This page concerns a DUF1934 domain-containing protein from Eubacteriales, a bacterial protein that may be shown here as only one domain of a longer chain. The binder is a minibinder of 86 residues, built from three helices.

Target sequence: MTKDVMIRIKGLQYAEGQEADTTDLMLPGQYFERDGLNFVKYDEIMEEDGEKIRNLLKFNDRQFTVIRRGSMESTMTFEKGKKHRSLYRTPFGNLEIGTFATRLLILKSDEKIRIEADYDLELNGSHAAENRIAITIQSVKKA

Starting binder sequence: MGKYYIKAKSLIEEIKALLEKYKDKSEDMKELAEEFNKVVEKFDELSENADEISEKELNREFRQAAEVLKLQLMHLKALIKKVKNQ

Backbone model:
């Protein structure tokens, strides 16, 4: 894996009484390894207000964590068969987010990392949605 | 009016309509209604004082409100399903 990477994030959410919601992002970032863990850093720039949201992906072969920092902050951890809870912190109030991954796939090659998770989302203790997330981290070759 | 003001306003109206029907159906519904009212209060205060902050800060605040309201609507719809299945 190169230090400079391109990250593609696809999300699909099925919430009660709503049409399926989709996300597709493509962003540059940086990859590094430390103590048997893999890390990816990338920034999101919100179009209309210019806020920089800092993201850190942290994973090994069994667990994947997404840490988002900015005016609104969250930590989501995916581990097959285990529920993780965290607080989504916002200036407009906080919500407890629960994730229960039913499938987690982490594939690493020399040039590419693929992460897939199927998970149930809880909000304040209530099941709210079924989600799929797919992340591709691709090495960027320099001339 | 920015797009996040419009989104937040629309979400507030939808949540209000649903809470009018369901807020007294469980303790969880009442608690959600209380949290929702706090968000609406902040939204109204922001709208009333819109001339006192920059356009960027205003857009950011409305985006944050819209994101929280979207999650509250998802939570509310989950609670409504639970009540209907009882």
């Amino acid at each position: 894996m190169t230090k400079d990477v391109m990250i593609r994030i696809k999300g699909l959410q099925y919430a009660e009484g709503q049409e399926a919601d989709t996300t597709d992002l493509m962003l540059p970032g940086q990859y590094f390894e430390r103590d048997g863990l893999n890390f990816v850093k990338y920034d999101e720039i919100m179009e209309e207000d210019g806020e920089k949201i800092r993201n850190l992906l942290k994973f090994n072969d069994r667990q994947f964590t997404v840490i988002r920092r900015g005016s609104m902050e969250s930590t989501m951890t995916f581990e097959k068969g285990k529920k993780h809870r965290s607080l989504y912190r916002t200036p407009f109030g906080n919500l407890e987010i629960g994730t229960f991954a039913t499938r987690l796939l982490i594939l690493k090659s020399d040039e590419k990392i693929r992460i897939e998770a199927d998970y149930d989302l809880e909000l304040n203790g209530s099941h709210a949605a079924e989600n799929r997330i797919a992340i591709t981290i691709q090495s960027v070759k320099k001339a | 009016m920015g797009k996040y003001y419009i989104k937040a306003k629309s979400l507030i109206e939808e949540i209000k309509a649903l809470l009018e029907k369901y807020k007294d159906k469980s303790e969880d519904m009442k608690e959600l209604a209380e949290e929702f009212n706090k968000v609406v209060e902040k939204f109204d205060e922001l709208s009333e004082n819109a001339d006192e902050i920059s356009e960027k800060e205003l857009n950011r605040e409305f985006r944050q409100a819209a994101e929280v309201l979207k999650l509250q609507l998802m939570h509310l719809k989950a609670l409504i399903k639970k009540v209907k299945n009882q």

The site on the target combines strand and loop residues. One edge is acidic, with Glu48, Asp49 and Glu51. The middle offers Met72, Tyr88, Pro91, Phe92, Leu95 and Leu123, which are largely nonpolar or aromatic. Further along lie polar residues such as Gln13, Ser126 and Asn124, with Asp21 and Glu16 adding more negative charge. Helix 3 of the binder covers most of this surface, while helices 1 and 2 add contacts at the edges.

Computation, not experiment, supplies both the structures and the verdict on whether each change strengthens, weakens or preserves binding. Whether any of these designs really binds is unknown. Each step applies its mutations to the parent sequence, meaning the best-ranked design so far.

Problem: The first step combines K56P and N59K, both in helix 3 of the binder. Lys56 makes only slight contact with the target's Asp49, while the side chain of Asn59 hydrogen-bonds to the backbone of the target's Glu48 and rests against that residue. What happens when both change?

Solution: A large predicted loss follows, and the parent sequence stays. Pro56 has no lasting target contact, and Lys59 only grazes Glu48 and Asp49. Binder residues Lys3, Tyr4 and Lys42 also lose contacts, although Arg63 gains some. Proline fits poorly inside a helix, which may contribute, but the pair cannot be separated.

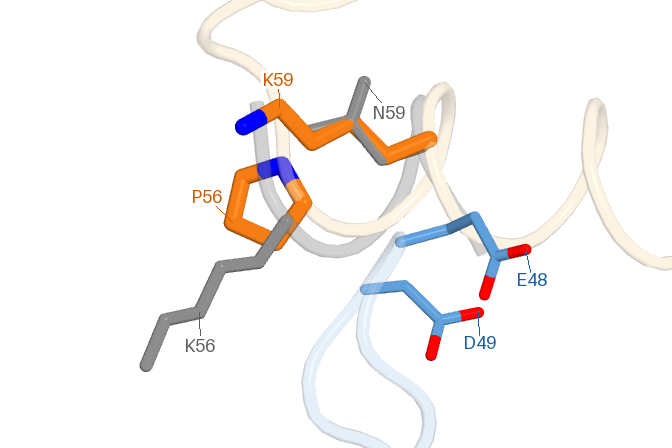
Close-up of N59K and K56P, with the old side chains in gray, the new ones in orange and the target's Glu48 and Asp49 in blue. Only one of the repeated predictions is pictured each time, with dashes for its possible hydrogen bonds; the text follows the consensus of the predictions, so the two can differ.

Problem: Next come R60E and R63S, again in helix 3. Arg60 lies against the target's Asp49 and Glu51. Arg63 forms salt bridges with the same two acids and also touches Met46. How does the interface respond to losing both positive charges?

Solution: The variant ranks far worse, so the parent sequence is kept. Glu60 now sits near the target's Glu51, and Ser63 reaches nothing steadily. The likely reason is charge: one mutation places like beside like, and the other removes an attraction. Their separate shares remain unknown.

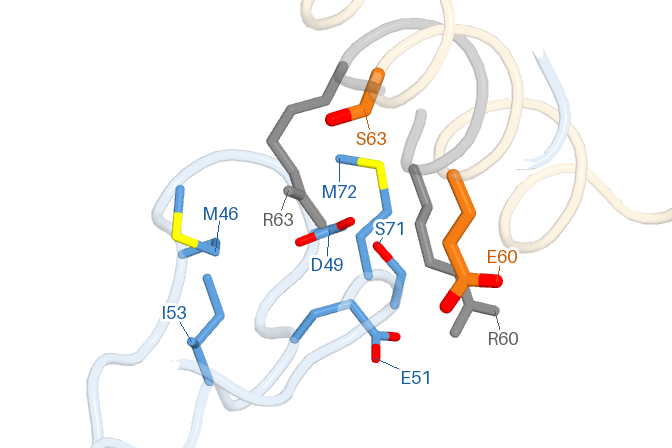
Close-up of R60E and R63S beside the target's Met46, Asp49, Glu51, Ile53, Ser71 and Met72.

Problem: This step pairs K56R with M74Q. In the parent sequence Lys56 has little contact with Asp49, whereas Met74, further along helix 3, lies against the target's Gln13, Ala15 and Leu123. Can a longer-reaching base and a polar side chain serve here?

Solution: Predicted affinity falls plainly, and neither mutation is carried forward. Arg56 actually gains contact, with a side-chain hydrogen bond to the backbone of Asp49. Gln74 keeps only a hydrogen bond to Gln13. The loss of nonpolar contact at position 74 may outweigh the gain at 56, though the two were not tested apart.

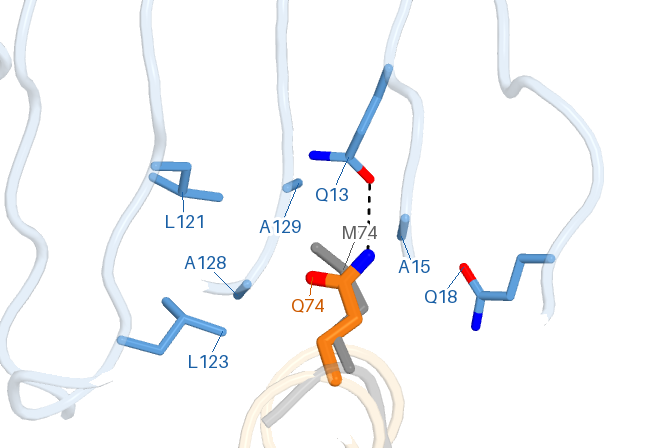
Close-up of M74Q with the target's Gln13, Ala15, Gln18, Leu121, Leu123, Ala128 and Ala129.

Problem: R63K and K81M are tried together. Arg63 bridges to Asp49 and Glu51 and touches Met46, while Lys81, near the far end of helix 3, forms a salt bridge with the target's Glu16. Does it matter which base sits at 63, or whether 81 is charged?

Solution: The pair is predicted to be very harmful, and the parent sequence remains. Lys63 retains both salt bridges but no longer touches Met46. Met81 leans on Glu16 and Gly17 without a charge to offer. Arg60 also loses its contacts with Asp49 and Glu51. Losing the charge pair at 81 is one plausible cause, but the contacts do not settle which mutation costs more.

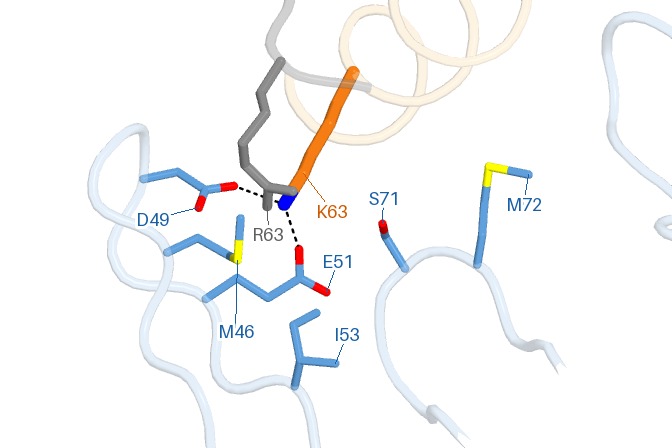
Close-up of R63K near the target's Met46, Asp49, Glu51, Ile53, Ser71 and Met72.

Problem: Here the mutations are R60N and A65E. Arg60 touches Asp49 and Glu51, and the small Ala65 sits against the target's Phe92. What does it cost to shorten one side chain and enlarge the other with a negative charge?

Solution: The variant ranks worse, by a plain margin, and is set aside. Asn60 still meets Asp49 but not Glu51, and Glu65 still touches Phe92. Elsewhere, Lys42 and Asn59 lose their hydrogen bonds to the target backbone. A charged group against an aromatic ring is probably a poor match, yet the loss cannot be assigned to either mutation alone.

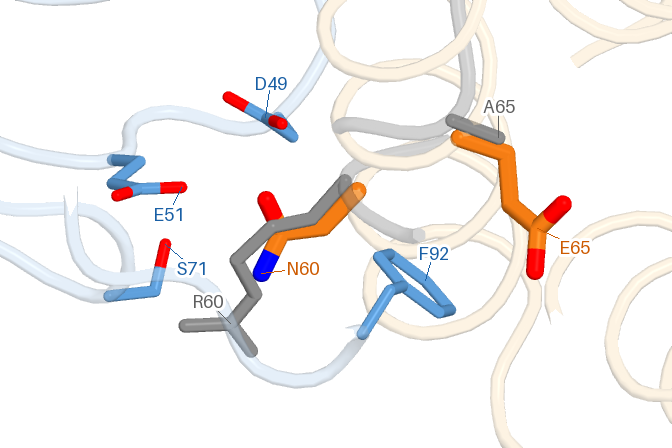
Close-up of R60N and A65E with the target's Asp49, Glu51, Ser71 and Phe92.

Problem: K16W in helix 1 is joined by K82E near the end of helix 3. Neither lysine has a steady contact with the target. Can changes at two such idle positions alter the ranking?

Solution: There is a plain predicted gain, and both mutations enter the new parent sequence. Trp16 still touches nothing on the target, whereas Glu82 hydrogen-bonds to Ser126. Lys56 also settles against Asp49, while Met74 loses Ala15. The new polar contact at 82 may help, but the part played by Trp16 is unexplained.

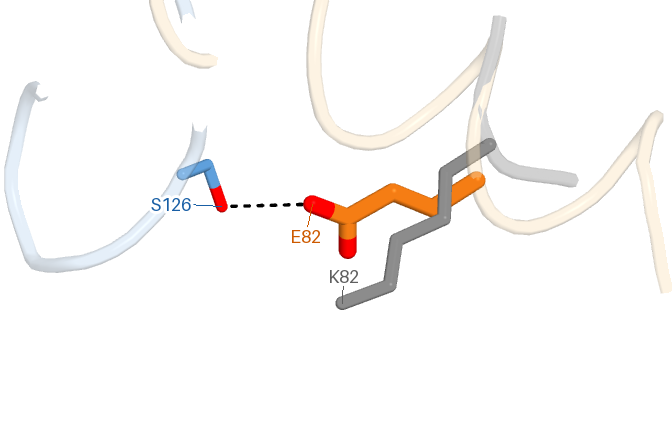
Close-up of K82E and the target's Ser126.

Problem: On this updated parent sequence, K56P is combined with Q64E. Lys56 now rests against Asp49. Gln64 is a central helix 3 residue that hydrogen-bonds to the target's Ser71 and touches Met72, Pro91 and Phe92. Is the site indifferent to a proline and an added negative charge?

Solution: Predicted affinity falls a long way, so the parent sequence is unchanged. The model gives no trustworthy placement for this variant, and its new contacts cannot be read. Proline's poor fit within a helix is a reasonable suspect, but so is the mutation at 64.

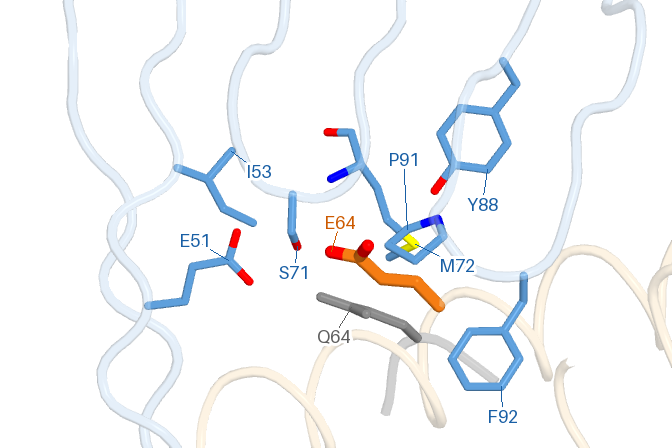
Close-up of Q64E, laid onto the earlier design's pose, with the target's Glu51, Ile53, Ser71, Met72, Tyr88, Pro91 and Phe92.

Problem: K56N and N59Y come next. Lys56 touches Asp49, and Asn59 uses its side chain to hydrogen-bond to the backbone of Glu48. Could a neutral residue at 56 and a bulky aromatic at 59 take over these roles?

Solution: This step ranks far worse and is not kept. Again, the predicted complex is too uncertain to show what the new residues touch. Tyrosine is much larger than asparagine and may not fit the same space, though the pair leaves that untested.

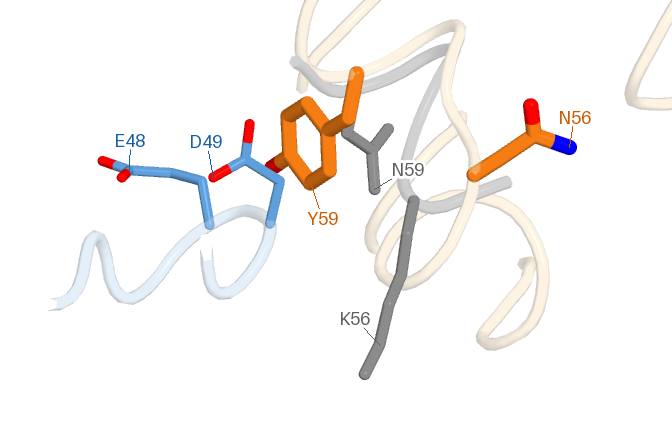
Close-up of N59Y and K56N beside the target's Glu48 and Asp49.

Problem: E57K and H75E are both in helix 3. Glu57 has no steady target contact, while His75 lies against the target's Leu123 and Asn124. What follows from swapping in a base at one position and an acid at the other?

Solution: The pair is predicted to be helpful, a plain gain, and it joins the parent sequence. Glu75 keeps both of the histidine's contacts and adds a hydrogen bond to Asn124. Lys57 still touches nothing, but Arg60 gains a hydrogen bond to the backbone of Asp49 and a salt bridge with Glu51. The extra polar contact at 75 may contribute; which mutation matters more is unresolved.

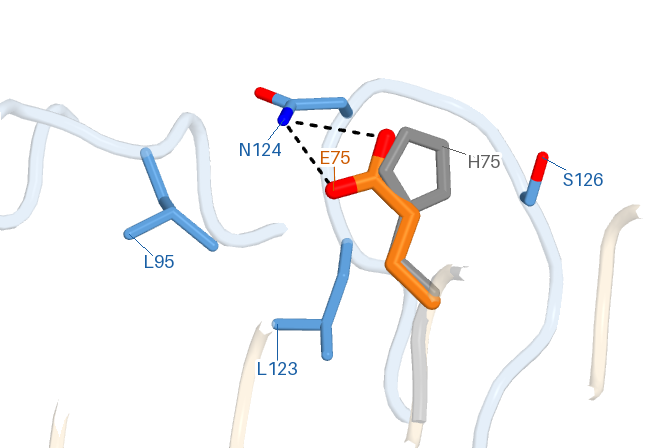
Close-up of H75E with the target's Leu95, Leu123, Asn124 and Ser126.

Problem: K25G, in a loop away from the target, accompanies Q64E. Lys25 has no steady contact, and Gln64 still holds Ser71, Met72, Pro91 and Phe92. How does the design fare when its loop and its central glutamine both change?

Solution: A large predicted loss results, and the parent sequence stands. No reliable pose emerges, so no contacts explain the drop. Glycine is flexible and could loosen the loop, while Glu64 brings a negative charge to the interface; either might matter.

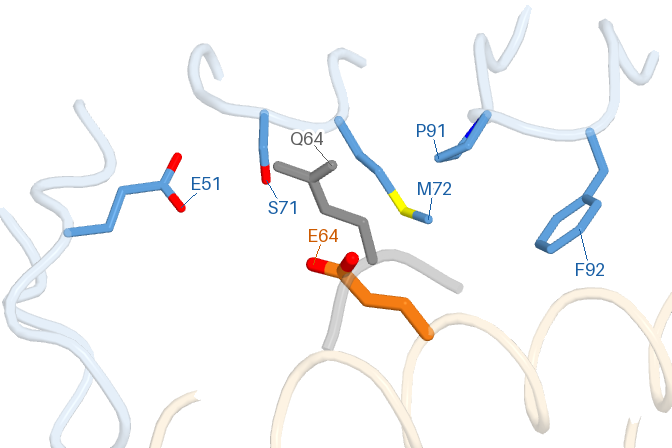
Close-up of Q64E with the target's Glu51, Ser71, Met72, Pro91 and Phe92.

Problem: E67L and V68A alter two neighbors in helix 3. Glu67 hydrogen-bonds to the target's Tyr88 and touches Met72, and Val68 lies against Thr90 and Phe92. Can the site do with one more greasy side chain and one smaller one?

Solution: The variant is predicted to be very harmful, and the parent sequence is retained. Its pose is too uncertain to interpret contact by contact. Leucine cannot replace glutamate's hydrogen bond, and alanine offers less surface than valine, so both changes could plausibly hurt.

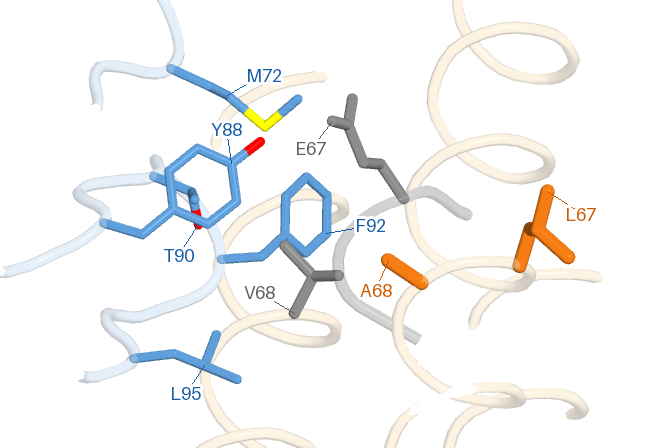
Close-up of E67L and V68A, laid onto the earlier design's pose, with the target's Met72, Tyr88, Thr90, Phe92 and Leu95.

Problem: K56P and Q64E return as a pair, now on the newer parent sequence. Lys56 only brushes Asp49 here, while Gln64 keeps its hydrogen bond to Ser71 and its contacts with Met72, Pro91 and Phe92. Does the changed background alter the result?

Solution: It ranks far worse, and nothing is carried forward. This time the model does show the interface: Pro56 still grazes Asp49, and Glu64 keeps Ser71 and Met72 but loses Pro91 and Phe92. Lys3, Val39 and Lys42 lose contacts too. The reduced contact with nonpolar surface fits the loss, without separating the two mutations.

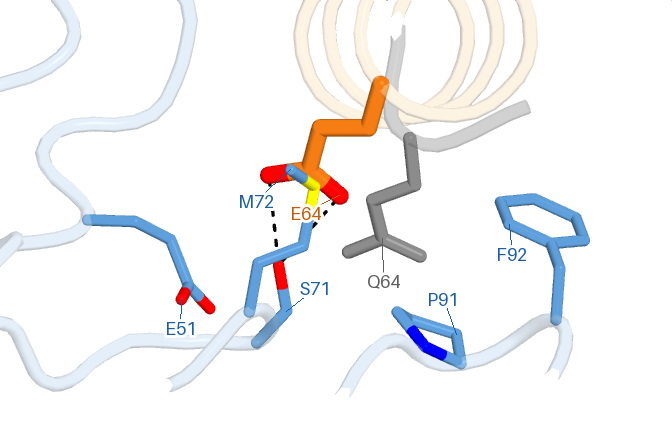
Close-up of Q64E beside the target's Glu51, Ser71, Met72, Pro91 and Phe92.

Problem: K3L in helix 1 is tested with E75Q in helix 3. Lys3 forms a salt bridge with Glu48, and Glu75 touches Leu123 and Asn124 while hydrogen-bonding to the latter. What happens when both charges disappear?

Solution: Predicted affinity drops plainly, leaving the parent sequence in place. Gln75 preserves every listed contact of the glutamate, but Leu3 only skims Glu48. The lost charge attraction at position 3 is therefore the likelier cause, though not an isolated one.

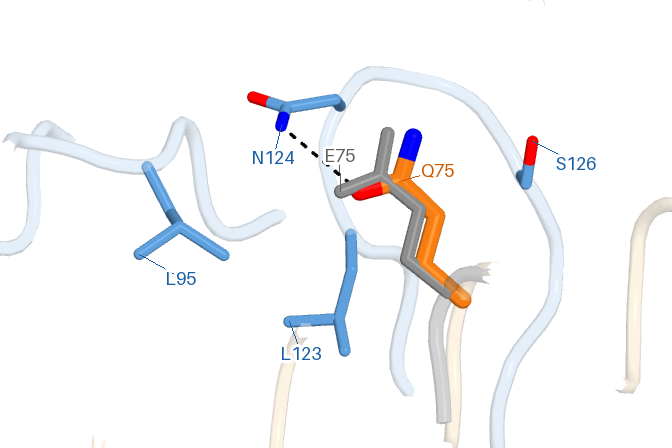
Close-up of E75Q with the target's Leu95, Leu123, Asn124 and Ser126.

Problem: Y4F and K70R are both conservative swaps. Tyr4, in helix 1, rests against Glu48; Lys70, in helix 3, forms a salt bridge with the target's Asp21. Are the exact side chains important?

Solution: The pair is predicted to be harmless, with no clear change, so the parent sequence is kept. Phe4 has only slight contact with Glu48, and Arg70 shifts to a weak touch on Gln13, losing the bridge to Asp21. These contacts may contribute little, unless one mutation offsets the other.

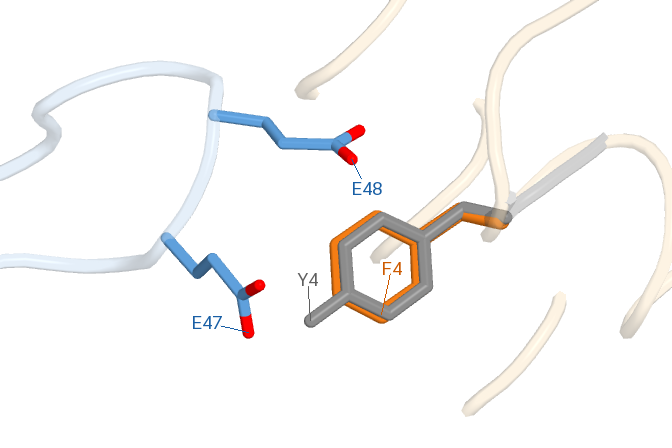
Close-up of Y4F with the target's Glu47 and Glu48.

Problem: A65S and K77Q are next. Ala65 sits against Phe92, and Lys77 lightly touches Glu16, Gly17 and Gln18 on the target. Will these modest polar replacements be noticed?

Solution: The variant ranks about level with the parent sequence, which stays as it was. Ser65 touches Phe92 less, while Gln77 lies more firmly against Glu16. Gln64 loses Pro91 and Phe92, yet Asn59 gains contact with Glu48. These mixed shifts may balance out.

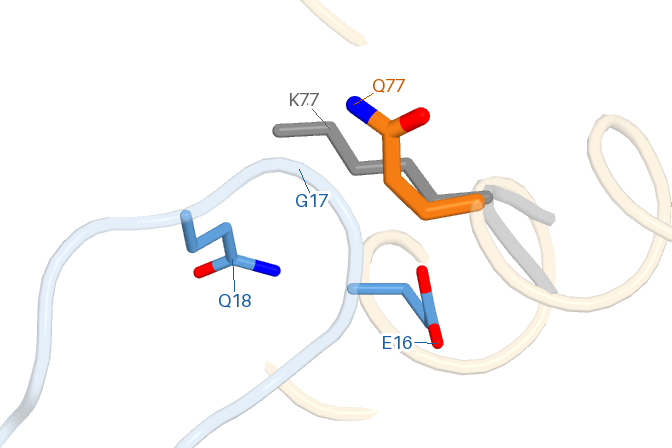
Close-up of K77Q beside the target's Glu16, Gly17 and Gln18.

Problem: R60N is paired with M74L. Arg60 now has salt bridges to Asp49 and Glu51 plus a hydrogen bond to the backbone of Asp49. Met74 touches Gln13, Leu123 and Ala128. Can neutral and nonpolar substitutes hold these places?

Solution: No clear change in affinity is predicted, and neither mutation is adopted. Asn60 hydrogen-bonds to both acids, and Leu74 keeps Leu123. Asparagine remains polar and leucine remains nonpolar, which may be why the pair is tolerated.

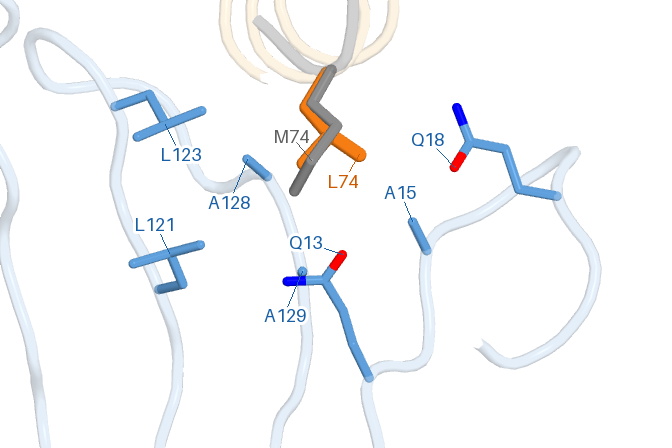
Close-up of M74L with the target's Gln13, Ala15, Gln18, Leu121, Leu123, Ala128 and Ala129.

Problem: K42L in helix 2 joins R60D in helix 3. Lys42 hydrogen-bonds to the backbone of Pro91 and touches Phe92, while Arg60 holds Asp49 and Glu51 as before. How do an uncharged residue at 42 and an acid at 60 perform?

Solution: The step brings a large predicted loss, and the parent sequence survives unchanged. Leu42 keeps Phe92 but not the hydrogen bond, and Asp60 touches only Glu51. Asn59 also loses its bond to Glu48. Repulsion between Asp60 and the target's acids is a likely factor, with K42L a possible second.

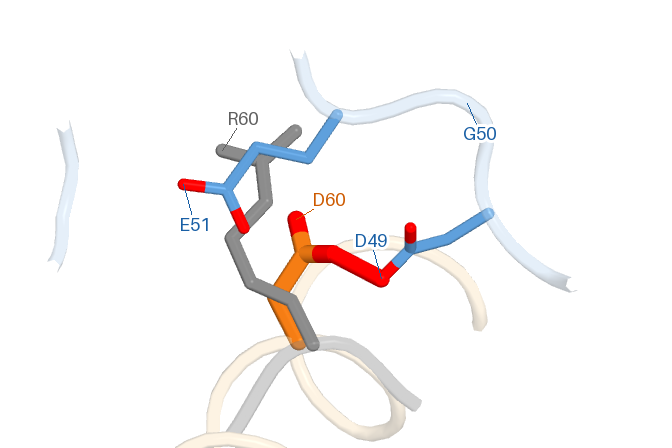
Close-up of R60D with the target's Asp49, Gly50 and Glu51.

The best design overall carries K16W, E57K, H75E and K82E, and it is predicted to bind far better than the start.

Final binder sequence: MGKYYIKAKSLIEEIWALLEKYKDKSEDMKELAEEFNKVVEKFDELSENADEISEKKLNREFRQAAEVLKLQLMELKALIKEVKNQ

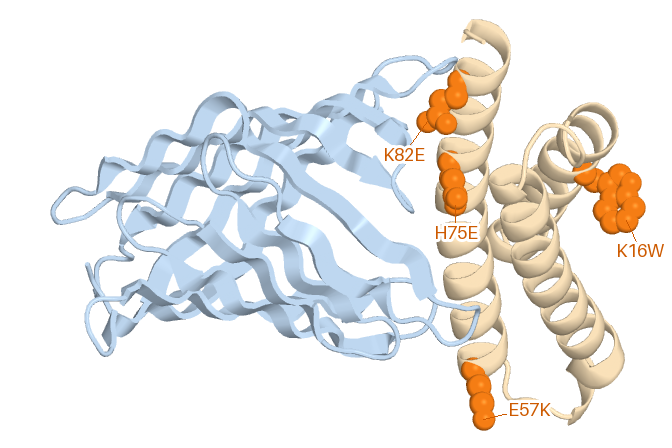
The whole final complex, with the target in pale blue, the binder in pale orange and the side chains that differ from the start as orange spheres.

Problem: What does this target want from a binder?

Solution: The predictions favor a helix 3 that matches each stretch of the site. Facing Glu48, Asp49 and Glu51, they favor bases at 3, 60 and 63; asparagine at 60 is tolerated in one pairing, while both variants with an acid there fall far. In the middle, keeping Gln64, Glu67 and Val68 is the safer choice, as is a small residue at 65. Position 74 appears to want a nonpolar side chain, methionine or leucine. Toward the far end, glutamate at 75 and 82 suits Asn124 and Ser126, and Lys81 pairs with Glu16. Proline at 56 is best avoided, since every variant containing it ranks far worse. Because all mutations come in pairs, these remain leanings, not proven rules.